Biochemist: The target is ribose 5-phosphate isomerase from Clostridium: MVKVDGMYKNDYVKVLSIICRYYGTNENQFYELLKNKEKKFLLLLILKNNNILDNYELINMLGIGSFKKMKSNIKTAEEKFLINSYFRKEYVELEENIKKQID

The starting antibody Fv, numbered sequentially along each chain, is: VH: EVQLVQSGAEVKKPGASVKVSCKASGYSFEEYYMHWVRQAPGQGLEWIGYILPWYGITRYARKFQGRVTMTADTSTSTVYMELSSLRSEDTAVYYCARSDPFRGYALDYWGQGTLVTVSS VL: DVQVTQSPSSLSASVGDRVTITCRSSQSLLNFLGINVLSWYLHKPGKAPQLLIYEASKRASGVPDRFSGSGSGTDFTLTISSLQPEDFATYYCQQGYDKPYTFGQGTKVEIK

Where do they meet?

Structural biologist: On helices and loops. VH surrounds target Asp54 and reaches a hydrophobic patch around Phe67, while VL meets target Glu57. These structures and binding effects are computed, so experiments might show otherwise.

Biochemist: What happens with VH isoleucine 57 to tyrosine?

Structural biologist: The isoleucine rests against target Asn51 and Asp54. Predicted binding is far weaker than the start's. No reliable pose emerges; the ring may be too bulky here.

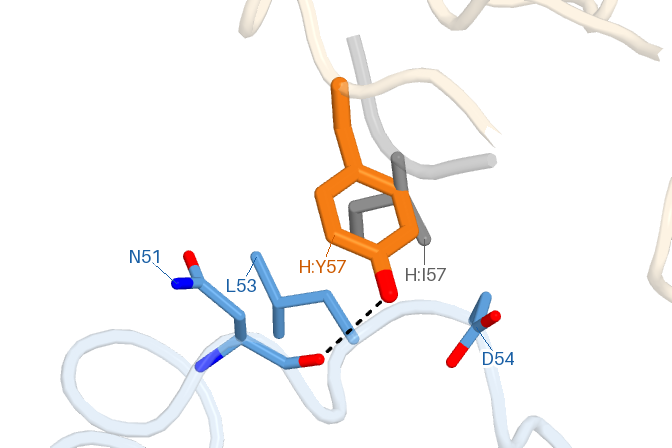
VH isoleucine 57 (gray) to tyrosine (orange), with target Asn51, Leu53 and Asp54 (blue). Throughout, dashed lines are the polar contacts of just the one model drawn; only those that persist from model to model count as bonds in the text.

Biochemist: And VH isoleucine 57 to arginine, arginine 59 to threonine and phenylalanine 102 to leucine together?

Structural biologist: Beside VH Ile57, Arg59 forms a salt bridge with target Asp54 and hydrogen-bonds to Asn51's backbone. VH Phe102 touches target Ile59, Gly65, Ser66, Phe67 and Met70. This candidate suffers a large predicted loss, with no dependable structure to apportion blame.

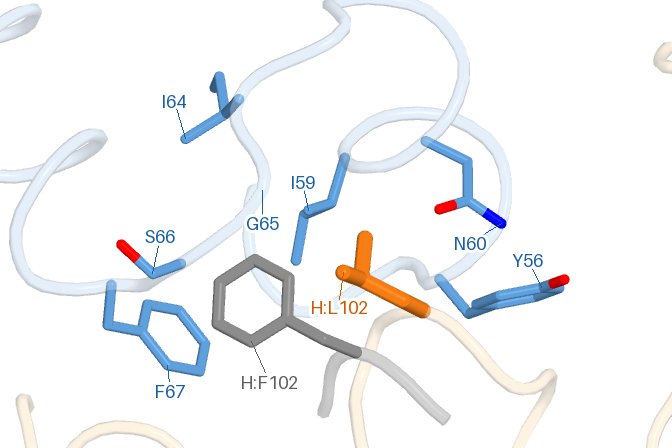
VH phenylalanine 102 to leucine, near target Ile59, Gly65 and Phe67.

Biochemist: What about VH phenylalanine 102 to leucine alone?

Structural biologist: Removing the ring from that patch gives a predicted gain, making this the best design so far. The leucine's backbone hydrogen-bonds to target Asn60, and VH Tyr55 gains bonds to the target backbone at Lys48 and Ile52. In this background, the loops may settle more favorably.

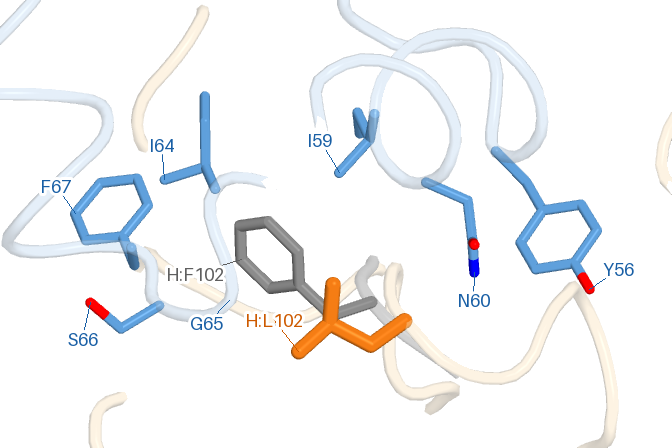
VH phenylalanine 102 to leucine, beside target Ile59, Asn60 and Phe67.

Biochemist: Keeping that, what of VH tyrosine 33 to asparagine, VH isoleucine 57 to leucine and VL phenylalanine 32 to valine?

Structural biologist: The tyrosine bonds to the backbone of target Asp54 and Tyr56, the isoleucine meets target Asn51 and Asp54, and the phenylalanine touches target Tyr12, Glu57 and Met61. Predicted binding is weaker. Leucine preserves its contacts, but asparagine makes no lasting ones and valine loses target Tyr12. Either smaller side chain could be responsible.

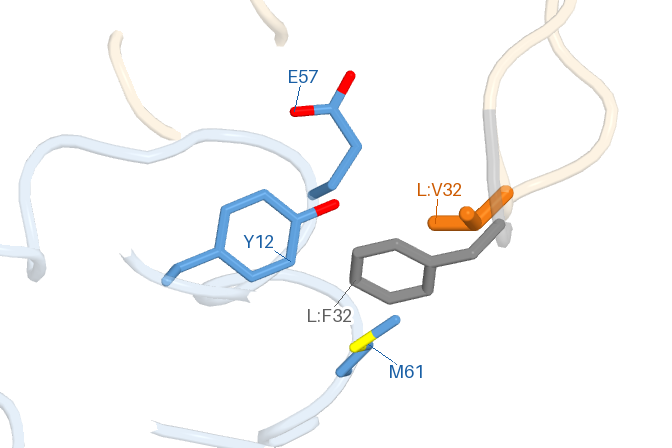
VL phenylalanine 32 to valine, with target Tyr12, Glu57 and Met61.

Biochemist: How does VL lysine 99 to isoleucine fare?

Structural biologist: The lysine lies against target Tyr8, and replacing it brings a predicted loss. Isoleucine keeps that contact. Elsewhere, VH Tyr55 loses its bond to target Ile52 while VH Pro101 gains one to target Asn60, leaving no clear explanation.

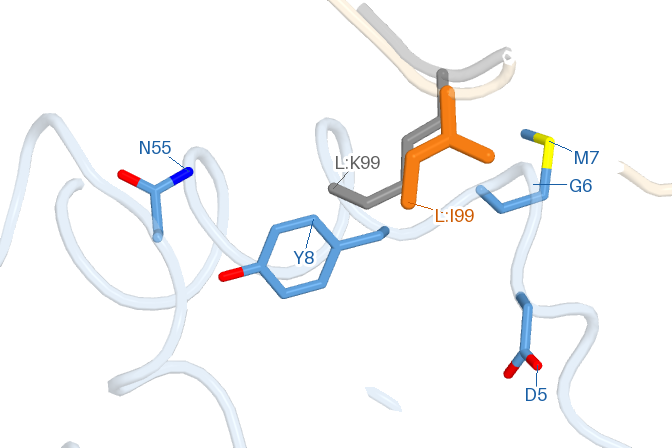
VL lysine 99 to isoleucine, near target Met7 and Tyr8.

Biochemist: And VH tyrosine 55 to leucine?

Structural biologist: The tyrosine hydrogen-bonds to the target backbone at Lys48, Ile52 and Leu53. Predicted binding is about unchanged, so tyrosine stays. Leucine touches only target Leu53, but new contacts elsewhere, including a bond from VL Asn31 to target Tyr56, may compensate.

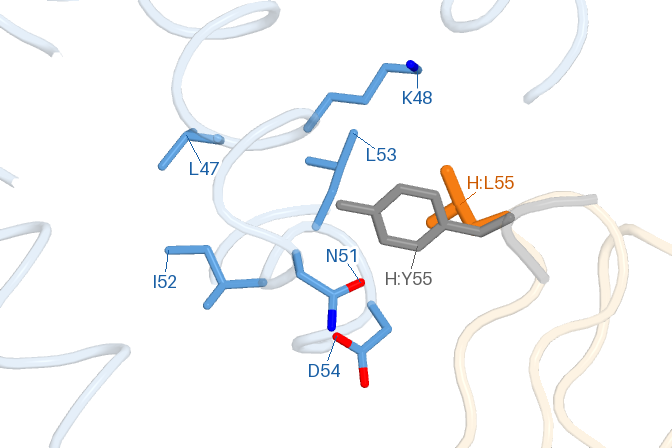
VH tyrosine 55 to leucine, with target Lys48, Ile52 and Leu53.

Biochemist: What does VH arginine 59 to threonine do by itself?

Structural biologist: The arginine links target Asn51 and Asp54. Without it, predicted binding is much weaker. The pose is uncertain, but a short, neutral side chain cannot supply the salt bridge, which probably matters.

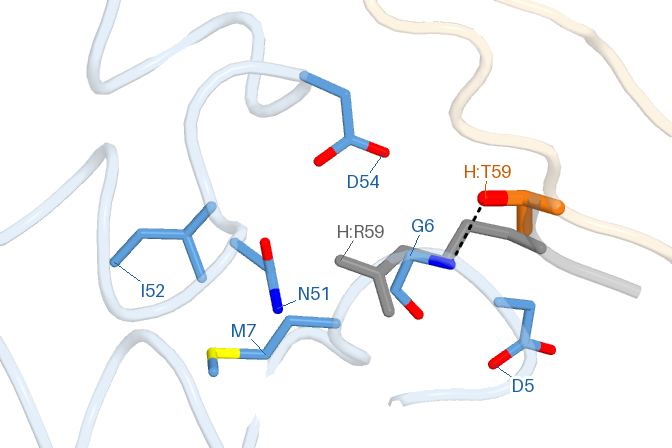
VH arginine 59 to threonine, beside target Asn51 and Asp54.

Biochemist: How about VH tyrosine 105 to tryptophan?

Structural biologist: The tyrosine leans on target Tyr56 and bonds to its backbone. A large predicted loss follows, without a trustworthy pose. Tryptophan is bigger and lacks the hydroxyl; either difference might spoil the fit.

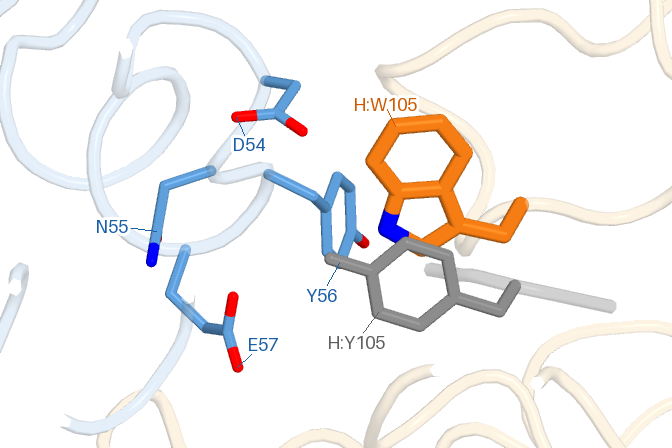
VH tyrosine 105 to tryptophan, near target Tyr56 and Glu57.

Biochemist: Suppose a candidate combines VH tryptophan 54 to glutamate, VH arginine 59 to lysine and VL leucine 33 to tyrosine?

Structural biologist: The tryptophan covers target Phe67, Met70 and Ile74, the arginine holds target Asn51 and Asp54, and the leucine meets target Glu57, Asn60 and Met61. Predicted binding is far weaker, and the antibody cannot be placed reliably. Putting charge against a hydrophobic patch is one plausible cause, though no replacement is isolated.

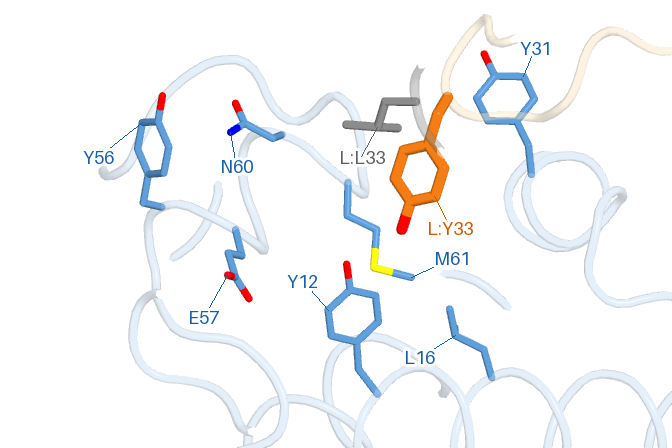
VL leucine 33 to tyrosine, with target Glu57, Asn60 and Met61.

Biochemist: What comes of VH proline 101 to tyrosine?

Structural biologist: The proline only grazes target Tyr56 and Ile59. Predicted binding is stronger, and this becomes the best design so far. Tyrosine bonds to target Leu53's backbone and nestles against Ile59, Phe67 and Met70. A ring with a polar tip seems to suit a hydrophobic patch bordered by accessible backbone.

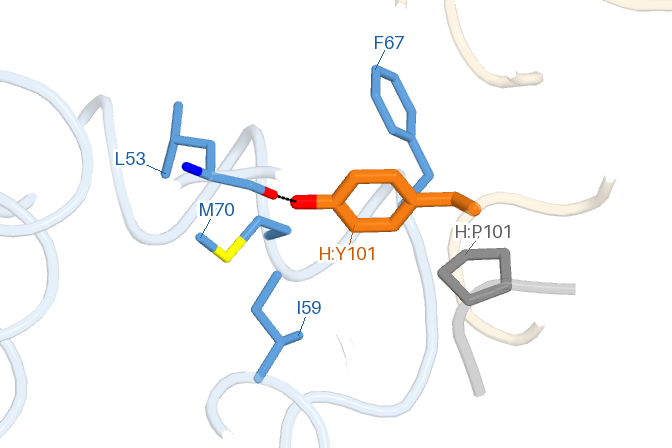
VH proline 101 to tyrosine, among target Leu53, Ile59, Phe67 and Met70.

Biochemist: From there, what about VH tyrosine 33 to glutamine?

Structural biologist: The tyrosine presses against target Asp54 and bonds to its backbone. The result is a predicted loss. Glutamine hardly reaches that aspartate, suggesting the ring provides useful support.

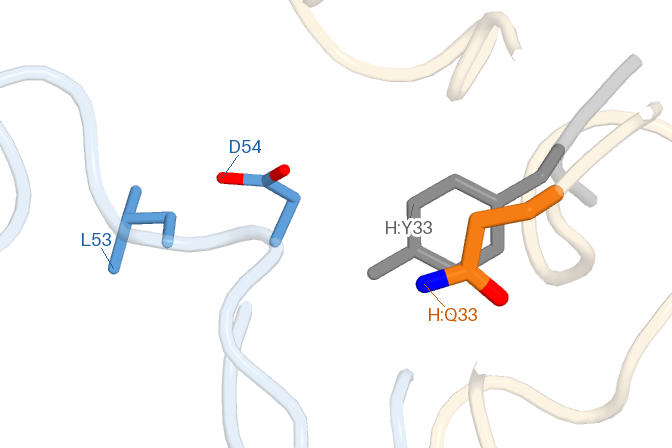
VH tyrosine 33 to glutamine, beside target Leu53 and Asp54.

Biochemist: And VL phenylalanine 32 to methionine?

Structural biologist: Here the phenylalanine touches target Glu57 and Met61. Predicted binding holds roughly level, so phenylalanine remains. Methionine keeps those contacts and adds a backbone bond to target Glu57, so another sizable hydrophobic residue apparently serves.

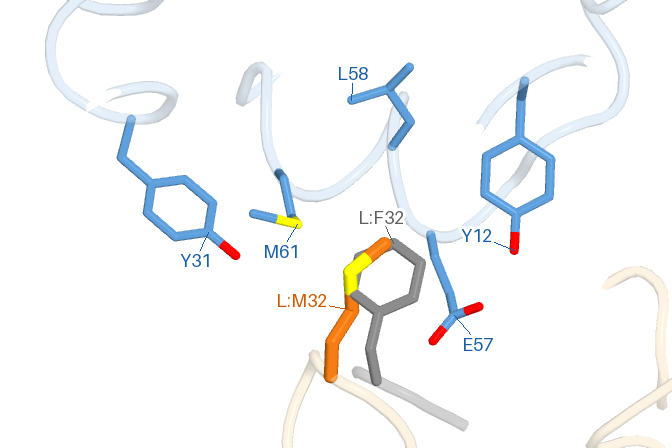
VL phenylalanine 32 to methionine, near target Glu57 and Met61.

Biochemist: What of VH tyrosine 50 to arginine, VH arginine 59 to isoleucine and VL glycine 96 to asparagine?

Structural biologist: Both original VH residues bond to target Asp54, while the glycine just brushes target Tyr56. The predicted loss is large, with no convincing pose. Disrupting the network around the aspartate is a likely cause, although the VL replacement could contribute.

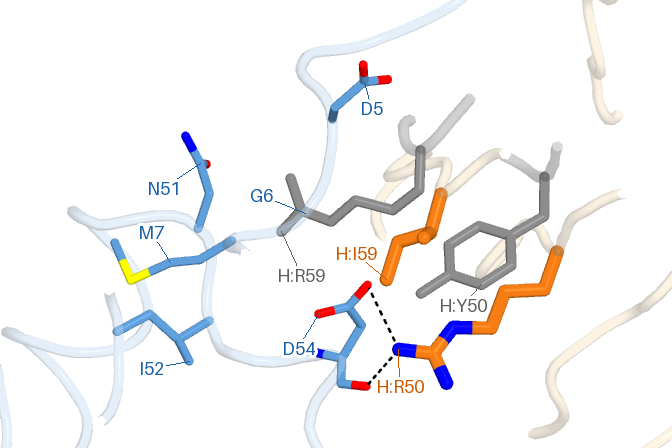
VH arginine 59 to isoleucine and tyrosine 50 to arginine, with target Asn51 and Asp54.

Biochemist: How does VH arginine 59 to threonine fare with VH Tyr101 present?

Structural biologist: The arginine still engages target Asn51 and Asp54. Predicted binding is weaker, though the drop is smaller than before. Threonine hydrogen-bonds to target Asp54, which apparently cannot make up for the salt bridge and the bond to Asn51.

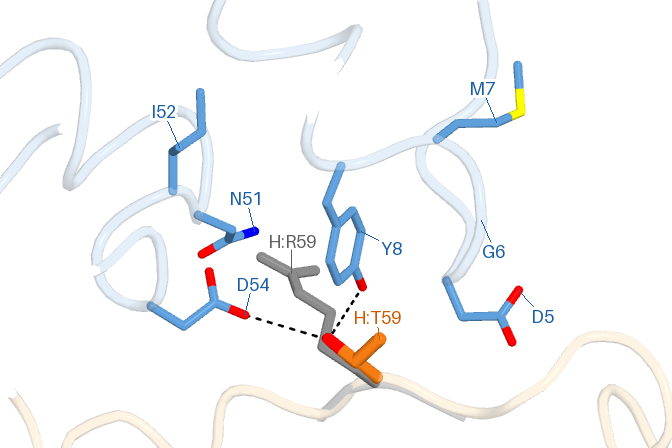
VH arginine 59 to threonine, near target Asn51, Ile52 and Asp54.

Biochemist: And VH aspartate 100 to glutamate, VH leucine 102 to phenylalanine and VL asparagine 31 to serine?

Structural biologist: The aspartate has no stable target contact, the leucine touches target Gly65, and the asparagine bonds to target Tyr56 and Glu57. Together the replacements yield a predicted gain and are kept. Glutamate likewise makes no lasting contact, and serine rests against target Tyr56 and Glu57. Phenylalanine spreads over target Ile59, Asn60, Gly65, Ser66 and Met70, its backbone bonding to Asn60. That packing may help, but leucine is favored in the starting background, so the preference may depend on neighbors, or the other replacements may supply the gain.

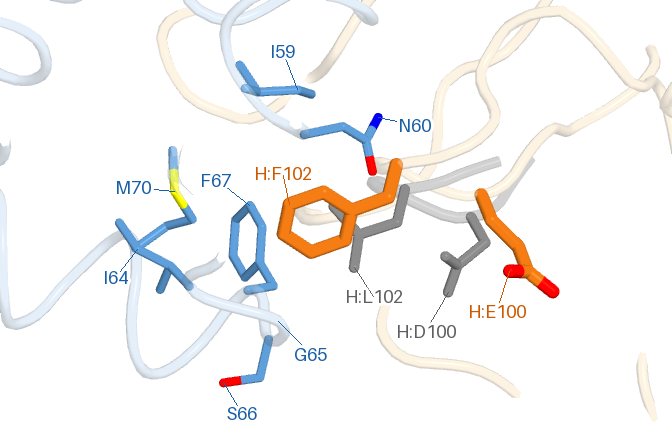
VH leucine 102 to phenylalanine and aspartate 100 to glutamate, with target Ile59, Asn60, Gly65 and Met70.

Biochemist: Which design is best overall?

Structural biologist: That candidate, with predicted binding far stronger than the start's. It differs by VH Glu100, VH Tyr101 and VL Ser31: VH: EVQLVQSGAEVKKPGASVKVSCKASGYSFEEYYMHWVRQAPGQGLEWIGYILPWYGITRYARKFQGRVTMTADTSTSTVYMELSSLRSEDTAVYYCARSEYFRGYALDYWGQGTLVTVSS VL: DVQVTQSPSSLSASVGDRVTITCRSSQSLLSFLGINVLSWYLHKPGKAPQLLIYEASKRASGVPDRFSGSGSGTDFTLTISSLQPEDFATYYCQQGYDKPYTFGQGTKVEIK

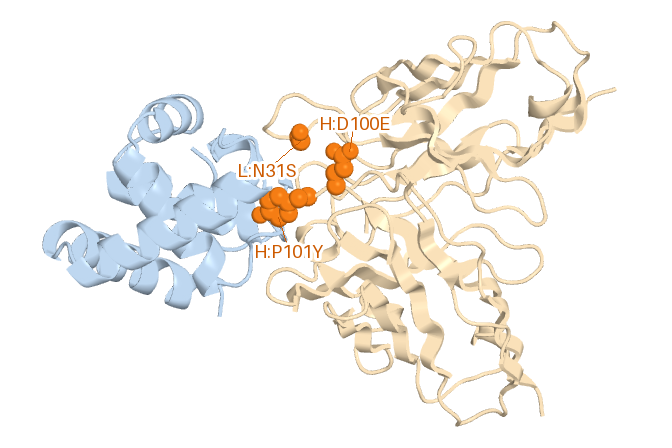
The final complex, with the target pale blue, the binder pale orange and side chains differing from the start as orange spheres.

Biochemist: So what does this target want from a binder?

Structural biologist: The predictions favor surrounding target Asp54 with a salt bridge from VH Arg59, a hydrogen bond from VH Tyr50, and packing from VH Tyr33 and Ile57. Across the target's hydrophobic patch of Ile59, Phe67 and Met70, they favor aromatic VH Trp54 and Tyr101, with phenylalanine or leucine at VH 102, possibly depending on context. Target Tyr56 suits VH Tyr105, while target Glu57 and Met61 accept phenylalanine or methionine at VL 32. VH 55 tolerates leucine.

The predictions argue against removing VH Arg59's charge, trading VH Tyr33 for an amide side chain, or placing tyrosine at VH 57, tryptophan at VH 105 or isoleucine at VL 99.